# Computed Redesign of a Nanobody Against the DUF3219 Domain-Containing Protein of Planococcus

The target was the DUF3219 domain-containing protein from Planococcus, and the binder was a nanobody.

Target sequence: MSEIIQLNGRRIETDQLELRSLADGRRQISCDFKVTSDAYHDIAVLLYEMNFRVALPAKDQEFDAVISNYFTDTTNLYKGNEVADYHLELTELAST

Starting nanobody: QVQLVESVGGLVQPGDSLRLSCAASGPTDDFRTWAWFRQVPGKEREFVSHINLLGQTLYADSVEGRFTISRDSAKRTVYLQMNTLAPEDTAAYYCAASRRNFYGNNPEPMFDSWGQGTLVTVSS

Predicted starting complex, target first:
């Protein structure tokens, strides 16, 4: 199923997006998305930020989260005209 | 054929420092994430640290602040600087590499190339 996630306002079309609650009540997102060679640099900068204001418009959810896990397939995006699969997990930051 | 070879470990005293290195040979240009694990005899292998292609590092809680992972891409070598060693750090240390760009806890299944391990003993 396709669903939009927004990370600091940047829209990403995702597949297999799941929103769940951890035992301590924090929310956790897992999702997959595709990254093209053209988008690679922007996605790398985004992943380097680690912390995001997350929005899920289809679920009416918005919260701050940190990347808790990600991985890519083995596709070399430095080679032009490639598409790689990314998996991303975000965990809600605890309120202070 | 990929090979990962750890430097010789050793016997050290509590409070000492030791630097491990892991040299990669063979078709290794597509590795994206590098890690150190360790195994105490009779226990499961545990994560120590990883560094990925973006330079992001992660450490197990038990070593954070004492151990530092780094990489020299020109030498195809990854390092583990171990400071303030304690008897609890006694283990076989393994380097590992992945062709995926990766970040996260419990990463062992992500790694598909492994060294043979090197023993570090911290006297008690």

All structures and effects described here were computed, the effects from modelled interface scores, and none was tested by experiment. Residues are numbered sequentially along each chain as shown, not by an antibody scheme.

## 1. Tyr103Ser

The first design carried one replacement in CDR3, Tyr103Ser. Its predicted affinity decreased sharply, and the starting nanobody remained the working design. Binder Tyr103 had packed against target Met50 and Tyr70 and shared a backbone-to-backbone hydrogen bond with Tyr70. With serine, the model no longer settled on a reliable placement of the nanobody. Serine is far smaller than tyrosine and has no ring, so lost packing probably contributed.

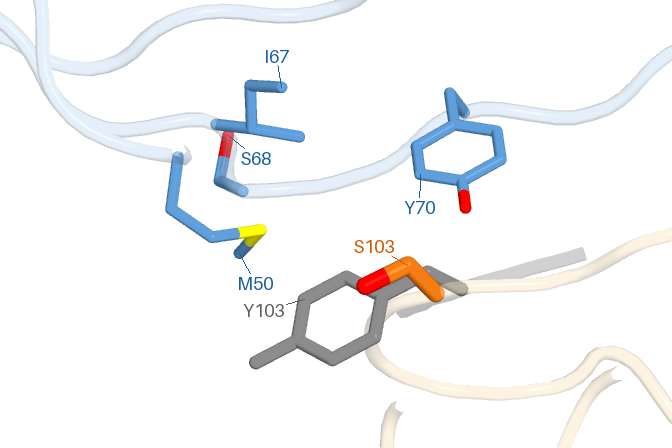
Close-up of Tyr103Ser laid onto the earlier design's pose, with the old side chain in gray, the new one in orange and the target's Met50, Ile67, Ser68 and Tyr70 in blue. Throughout, dashed lines are the polar contacts of just the one model drawn; the text follows the consensus of the predictions, so the two can differ.

## 2. Phe111Tyr

Phe111Tyr, near the end of CDR3, was the only replacement in this design. The modelled interaction became much stronger, and the change was carried forward. Neither the phenylalanine nor the tyrosine held a steady contact with the target. The gains appeared elsewhere: the side chain of binder Arg32 now hydrogen-bonded to the backbone of target Thr74, and binder Asn106 hydrogen-bonded to target Asn69. The added hydroxyl may have acted indirectly, through the nanobody itself, but the contacts do not show how.

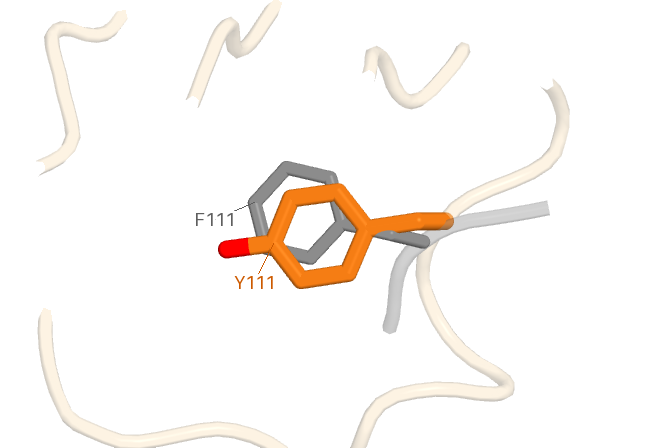
Close-up of Phe111Tyr, with no target residue near enough to be drawn.

## 3. Asn101Leu/Pro109Ser

Two CDR3 replacements were combined here, Asn101Leu and Pro109Ser. Together they were expected to enhance affinity, and both entered the working design. Residue 101 kept its two backbone hydrogen bonds to target Thr72, which do not depend on the side chain, while the new leucine also packed on target Tyr70. That added nonpolar contact is a plausible source of the gain. Residue 109 touched the target steadily neither before nor after, and its share cannot be separated.

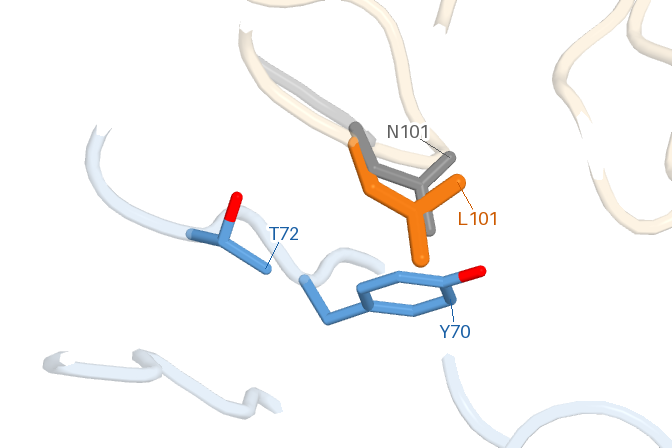
Close-up of Asn101Leu, with target residues Tyr70 and Thr72.

## 4. Leu54Gln/Gly104Leu

This design paired Leu54Gln in CDR2 with Gly104Leu in CDR3. The modelled interface deteriorated badly, so neither replacement was kept. Binder Leu54 had packed on target Ala44, and Gly104 had lain close to target Ser68 and Asn69 with only slight contact. Neither new residue was placed reliably. Leucine brings bulk to a position that had no side chain, which may have disturbed the fit, though the pair does not reveal which replacement did the harm.

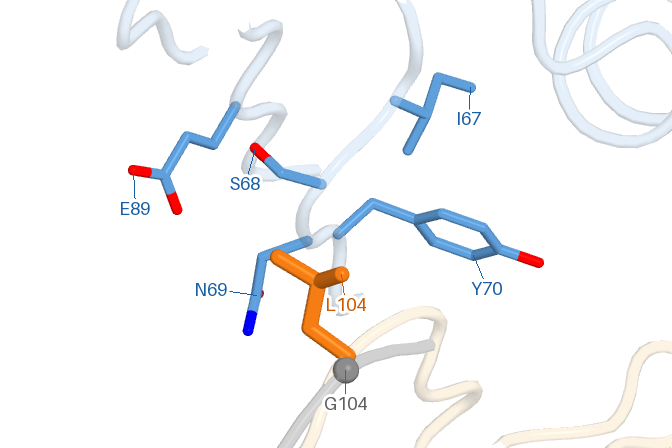
Close-up of Gly104Leu laid onto the earlier design's pose, with target residues Ile67, Ser68, Asn69, Tyr70 and Glu89.

## 5. Tyr103Phe

Position 103 was revisited with a single replacement, Tyr103Phe. Predicted affinity again dropped by a large margin, and the working design kept its tyrosine. Before the change, Tyr103 packed on target Met50 and Tyr70 and made its backbone hydrogen bond to Tyr70; afterwards no dependable pose remained. Phenylalanine retains the aromatic ring and lacks only the hydroxyl, so a ring alone appears insufficient. No contact made by that hydroxyl was identified, which leaves its role unexplained.

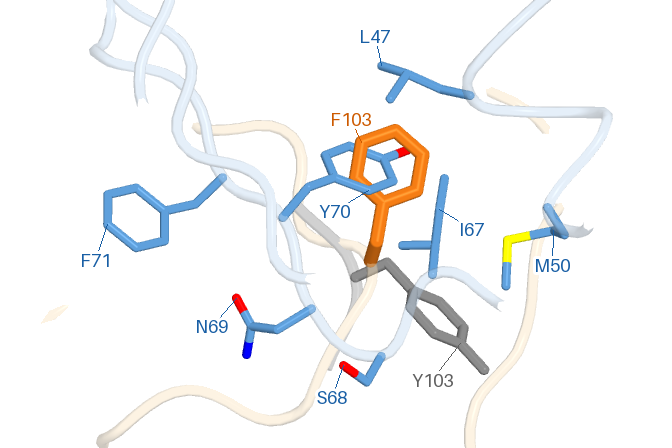
Close-up of Tyr103Phe laid onto the earlier design's pose, with target residues Leu47, Met50, Ile67, Ser68, Asn69, Tyr70 and Phe71.

## 6. Arg32Lys/Pro107Asp

Arg32Lys in CDR1 was joined to Pro107Asp in CDR3. The predicted affinity was essentially unchanged, and the working design stood. The side chain of Arg32 had hydrogen-bonded to the backbone of target Thr75; Lys32 kept only faint contact with target Tyr40, Thr75 and Asn76. Residue 107 had no steady contact in either form. Binder Arg100 gained packing on target Thr74, which may have offset the lost hydrogen bond.

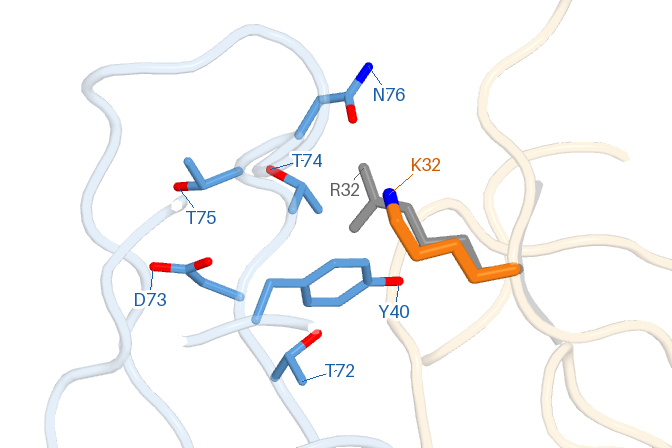
Close-up of Arg32Lys, with target residues Tyr40, Thr72, Asp73, Thr74, Thr75 and Asn76.

## 7. Asn52Tyr/Arg100Gln

The next design held Asn52Tyr in CDR2 and Arg100Gln in CDR3. It was expected to reduce affinity greatly, and the working design was retained. Asn52 had hydrogen-bonded to target Tyr70. Arg100 had packed on target Thr72 and Asp73, its side chain also hydrogen-bonding to the backbone of Thr72. Neither set of contacts could be modelled with confidence afterwards. Glutamine lacks the positive charge that suits a neighbor such as Asp73, but the larger Tyr52 could equally have been at fault.

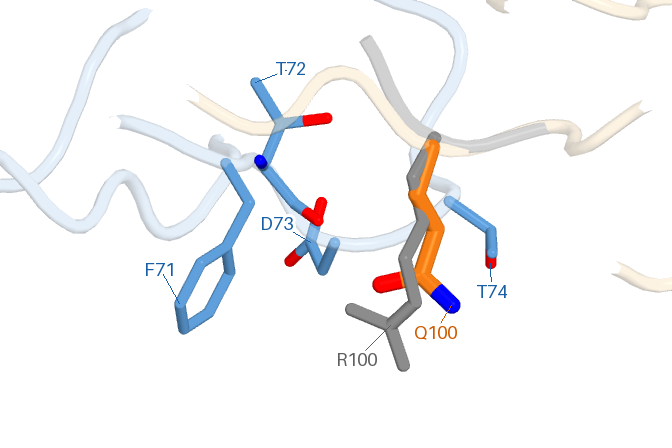
Close-up of Arg100Gln laid onto the earlier design's pose, with target residues Phe71, Thr72, Asp73 and Thr74.

## 8. Gln56Trp/Phe102Trp

Two tryptophans were introduced, Gln56Trp in CDR2 and Phe102Trp in CDR3. The modelled interaction became much weaker, and both were dropped. The side chain of Gln56 had hydrogen-bonded to the backbone of target Leu47 and to target Tyr70, on which it also packed; Phe102 had packed on target Phe71. No trustworthy arrangement survived. Tryptophan is larger than either original residue, so crowding is a reasonable suspicion, at one position or both.

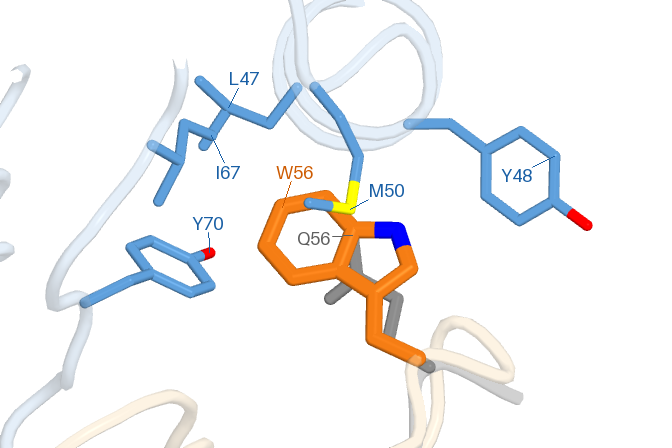
Close-up of Gln56Trp, with target residues Leu47, Tyr48, Met50, Ile67 and Tyr70.

## 9. Leu101Phe/Gly104Gln

Leu101Phe and Gly104Gln, both in CDR3, made up this design. Predicted affinity decreased heavily, leaving the working design as it was. Leu101 had packed on target Tyr70 and held two backbone hydrogen bonds to target Thr72, while Gly104 grazed target Ser68 and Asn69. Neither replacement had a reliable modelled position. Glycine had again given way to a bulkier residue, a possible cause, but the effect of Phe101 was not isolated.

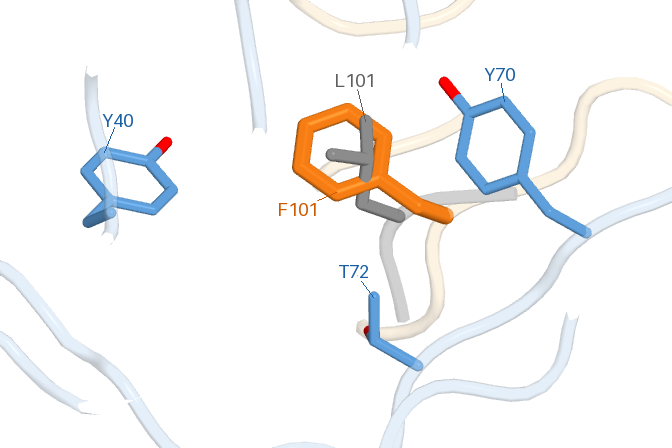
Close-up of Leu101Phe laid onto the earlier design's pose, with target residues Tyr40, Tyr70 and Thr72.

## 10. Asp30His/Tyr103Glu

Asp30His in CDR1 was combined with Tyr103Glu in CDR3. The modelled interface deteriorated severely, and neither was carried forward. Asp30 had made only marginal contact with target Asn76, whereas Tyr103 had its packing on target Met50 and Tyr70 and its backbone hydrogen bond to Tyr70. The pose became unreliable. Glutamate puts a charge where an aromatic side chain had met a largely nonpolar surface, a likely handicap, although His30 may have added to it.

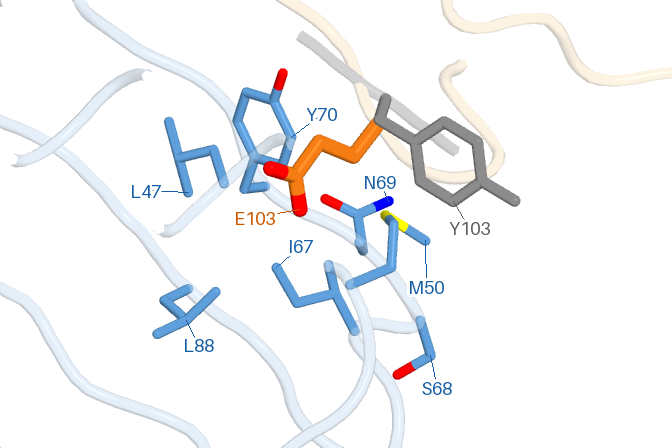
Close-up of Tyr103Glu laid onto the earlier design's pose, with target residues Leu47, Met50, Ile67, Ser68, Asn69, Tyr70 and Leu88.

## 11. Arg32Gln/Phe102Met

This design brought together Arg32Gln in CDR1 and Phe102Met in CDR3. The modelled interface improved, and the pair joined the working design. Gln32 gave up the arginine's hydrogen bond to the backbone of target Thr75, keeping slight contact with Thr75 and target Tyr40. Met102 still packed on target Phe71, as the phenylalanine had, and binder Leu54 newly packed on target Leu47. That extra nonpolar contact may have helped; the two replacements' contributions remain unseparated.

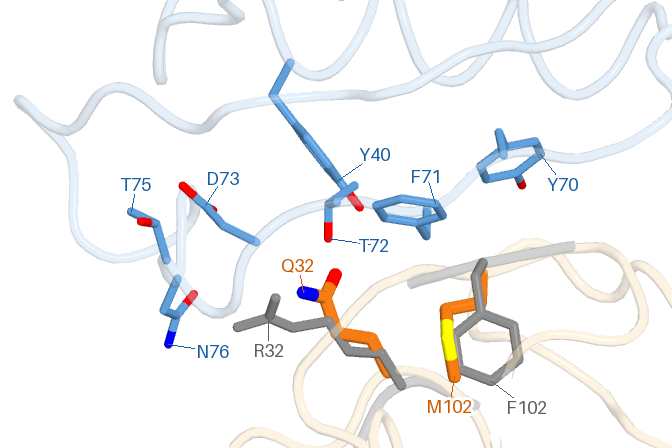
Close-up of Arg32Gln and Phe102Met, with target residues Tyr40, Tyr70, Phe71, Thr72, Asp73, Thr75 and Asn76.

## 12. Arg100Gly/Tyr103Gly

Two CDR3 side chains were removed through Arg100Gly and Tyr103Gly. Predicted affinity fell steeply, so the working design did not change. Arg100 had packed on target Thr72 and Asp73 and hydrogen-bonded to the backbone of Thr72; Tyr103 had packed on target Met50 and Tyr70. The model then lost a dependable pose. Glycine can supply neither side-chain contact, which probably explains much of the loss without dividing it between the two positions.

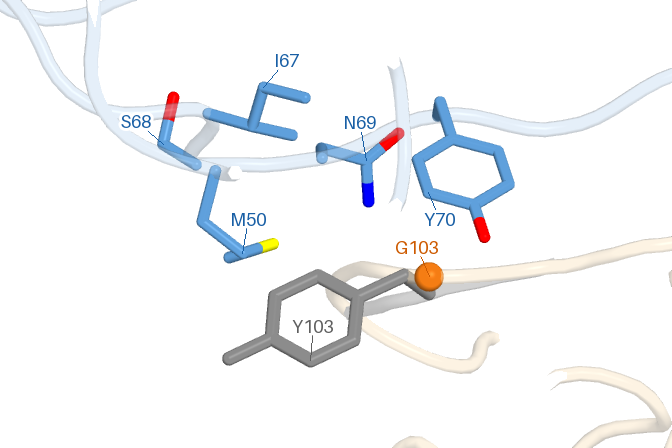
Close-up of Tyr103Gly laid onto the earlier design's pose, with target residues Met50, Ile67, Ser68, Asn69 and Tyr70.

## 13. Asn106Val/Pro107Asp

Asn106Val and Pro107Asp were neighboring replacements in CDR3. They left predicted affinity about level, and the working design was kept. Asn106 had hydrogen-bonded to target Asn69; nonpolar Val106 could not do so through its side chain and held no steady contact. Residue 107 had none before or after, and the packing of binder Leu54 on target Leu47 also disappeared. The contacts do not explain why these losses cost so little.

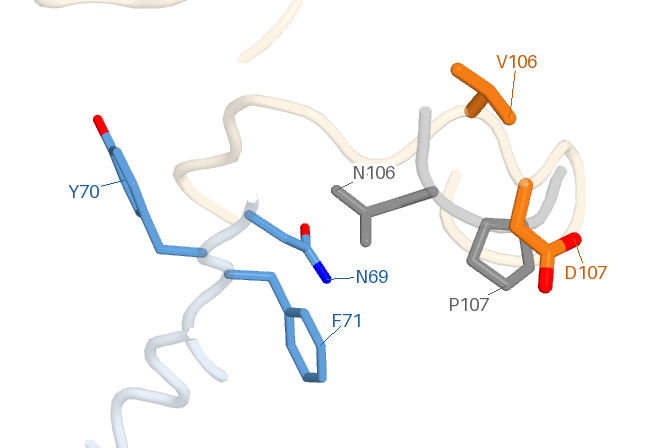
Close-up of Asn106Val and Pro107Asp, with target residues Asn69, Tyr70 and Phe71.

## 14. Leu53Ala/Tyr103Asp

Leu53Ala in CDR2 accompanied Tyr103Asp in CDR3. The modelled interaction weakened drastically, and both replacements were set aside. Leu53 had packed on target Tyr78, and Tyr103 on target Met50 and Tyr70. No confident placement remained for either new residue. Alanine offers less nonpolar surface, while aspartate is smaller than tyrosine and charged; either change could have hurt, and the design does not separate them.

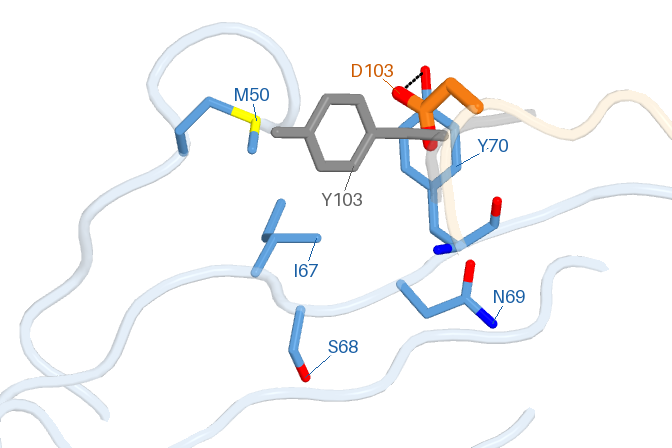
Close-up of Tyr103Asp, with target residues Met50, Ile67, Ser68, Asn69 and Tyr70.

## 15. Leu101Gly/Asn106Tyr

Here Leu101Gly was paired with Asn106Tyr, both in CDR3. Predicted affinity showed no meaningful change, and the working design stayed in place. Gly101 preserved both backbone hydrogen bonds to target Thr72 but lost the leucine's packing on target Tyr70. Tyr106 kept the hydrogen bond to target Asn69 and added packing on target Asn69, Tyr70 and Phe71. Binder Asp30 also formed a salt bridge with target Lys79. The larger Tyr106 may have compensated for the missing leucine.

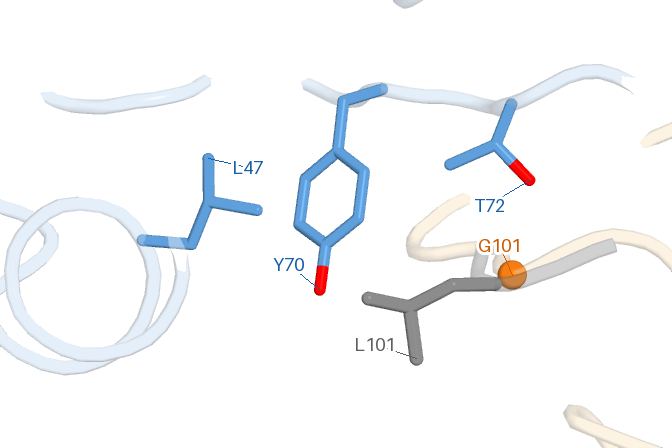
Close-up of Leu101Gly, with target residues Leu47, Tyr70 and Thr72.

## 16. Gly104Pro

Gly104Pro was tested alone in CDR3. It was expected to reduce affinity by a wide margin, and glycine was retained. Gly104 had made only minor contact with target Ser68 and Asn69, yet the proline version gave no reliable pose. Proline is bulkier and more rigid than glycine, so the loop may have been unable to keep its shape.

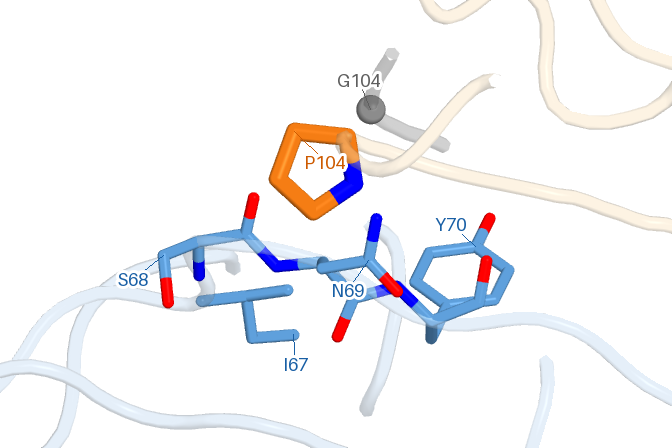
Close-up of Gly104Pro laid onto the earlier design's pose, with target residues Ile67, Ser68, Asn69 and Tyr70.

## 17. Leu101Tyr/Met110Leu

This design contained the CDR3 replacements Leu101Tyr and Met110Leu. The modelled interaction became far weaker, and neither was adopted. Its contacts nevertheless looked sound: Tyr101 kept both backbone hydrogen bonds to target Thr72, packed on target Tyr70 and Thr72, and gained a hydrogen bond to Tyr70. Leu110 still packed on target Phe71, as the methionine had. The contacts therefore do not account for the decline.

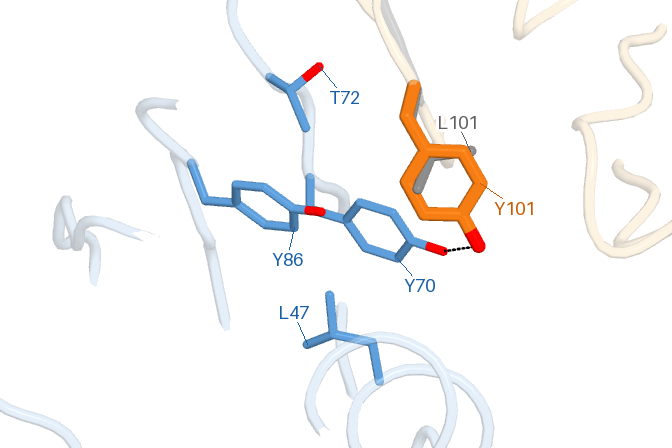
Close-up of Leu101Tyr, with target residues Leu47, Tyr70, Thr72 and Tyr86.

## 18. Arg99Glu/Arg100Gln

Arg99Glu and Arg100Gln altered adjacent CDR3 residues. Predicted affinity decreased greatly, and the working design was left intact. Arg99 had packed on target Thr74, while Arg100 had packed on target Thr72 and Asp73 and hydrogen-bonded to the backbone of Thr72. Neither replacement could be placed confidently. Both remove positive charge near target Asp73, a plausible weakness, but their separate effects are unknown.

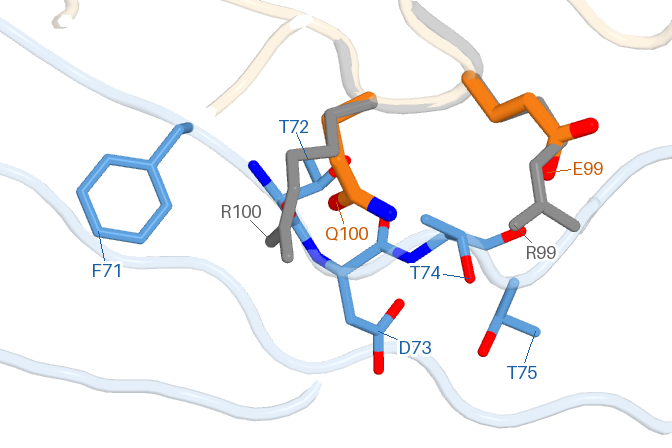
Close-up of Arg99Glu and Arg100Gln laid onto the earlier design's pose, with target residues Phe71, Thr72, Asp73, Thr74 and Thr75.

## The final design

The best design overall was the one reached with Arg32Gln/Phe102Met, which also carried Phe111Tyr and Asn101Leu/Pro109Ser. Its predicted affinity was far higher than that of the starting nanobody.

Final nanobody: QVQLVESVGGLVQPGDSLRLSCAASGPTDDFQTWAWFRQVPGKEREFVSHINLLGQTLYADSVEGRFTISRDSAKRTVYLQMNTLAPEDTAAYYCAASRRLMYGNNPESMYDSWGQGTLVTVSS

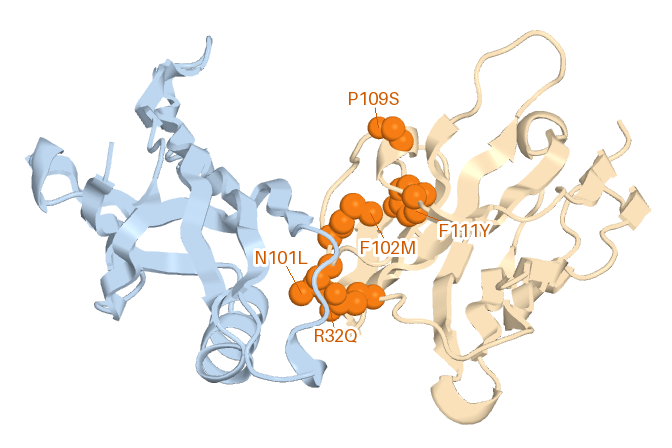
The whole final complex, with the target in pale blue, the binder in pale orange and the side chains that differ from the start as orange spheres.

## What this target favors in a binder

The predictions favor a CDR3 that runs along target residues Asn69 to Thr74, supported by CDR2. Tyrosine at 103 was the clearest requirement: serine and phenylalanine each failed alone, and glycine, glutamate and aspartate failed in combinations. Glycine at 104 was nearly as clear, since proline failed alone and leucine and glutamine failed alongside other replacements.

Arginine at 100 is best kept for its contacts with target Thr72 and Asp73, and arginine at 99 for its packing on Thr74, though neither was tested alone. The same caution applies in CDR2, where the predictions favor Asn52 and Gln56 as polar partners for target Tyr70, and Leu53 and Leu54 as nonpolar contacts for Tyr78, Ala44 and Leu47.

At 101, the backbone hydrogen bonds to target Thr72 persisted with asparagine, leucine, glycine and tyrosine. Leucine accompanied a gain, while the designs with phenylalanine or tyrosine there fared poorly for reasons not isolated. A nonpolar residue at 102 suits target Phe71; methionine accompanied a gain, and tryptophan a failure shared with Gln56Trp. Met110 packs on the same phenylalanine and is reasonably kept.

Positions 32, 106 and 107 appeared more tolerant, although they too were changed only in pairs. Tyrosine at 111 brought a large predicted gain on its own without touching the target, so residues behind the interface deserve attention too. The predictions advise against altering Tyr103, filling the Gly104 position or stripping positive charge from 99 and 100. They also caution that good-looking contacts, as with Leu101Tyr/Met110Leu, do not guarantee a strong predicted interface.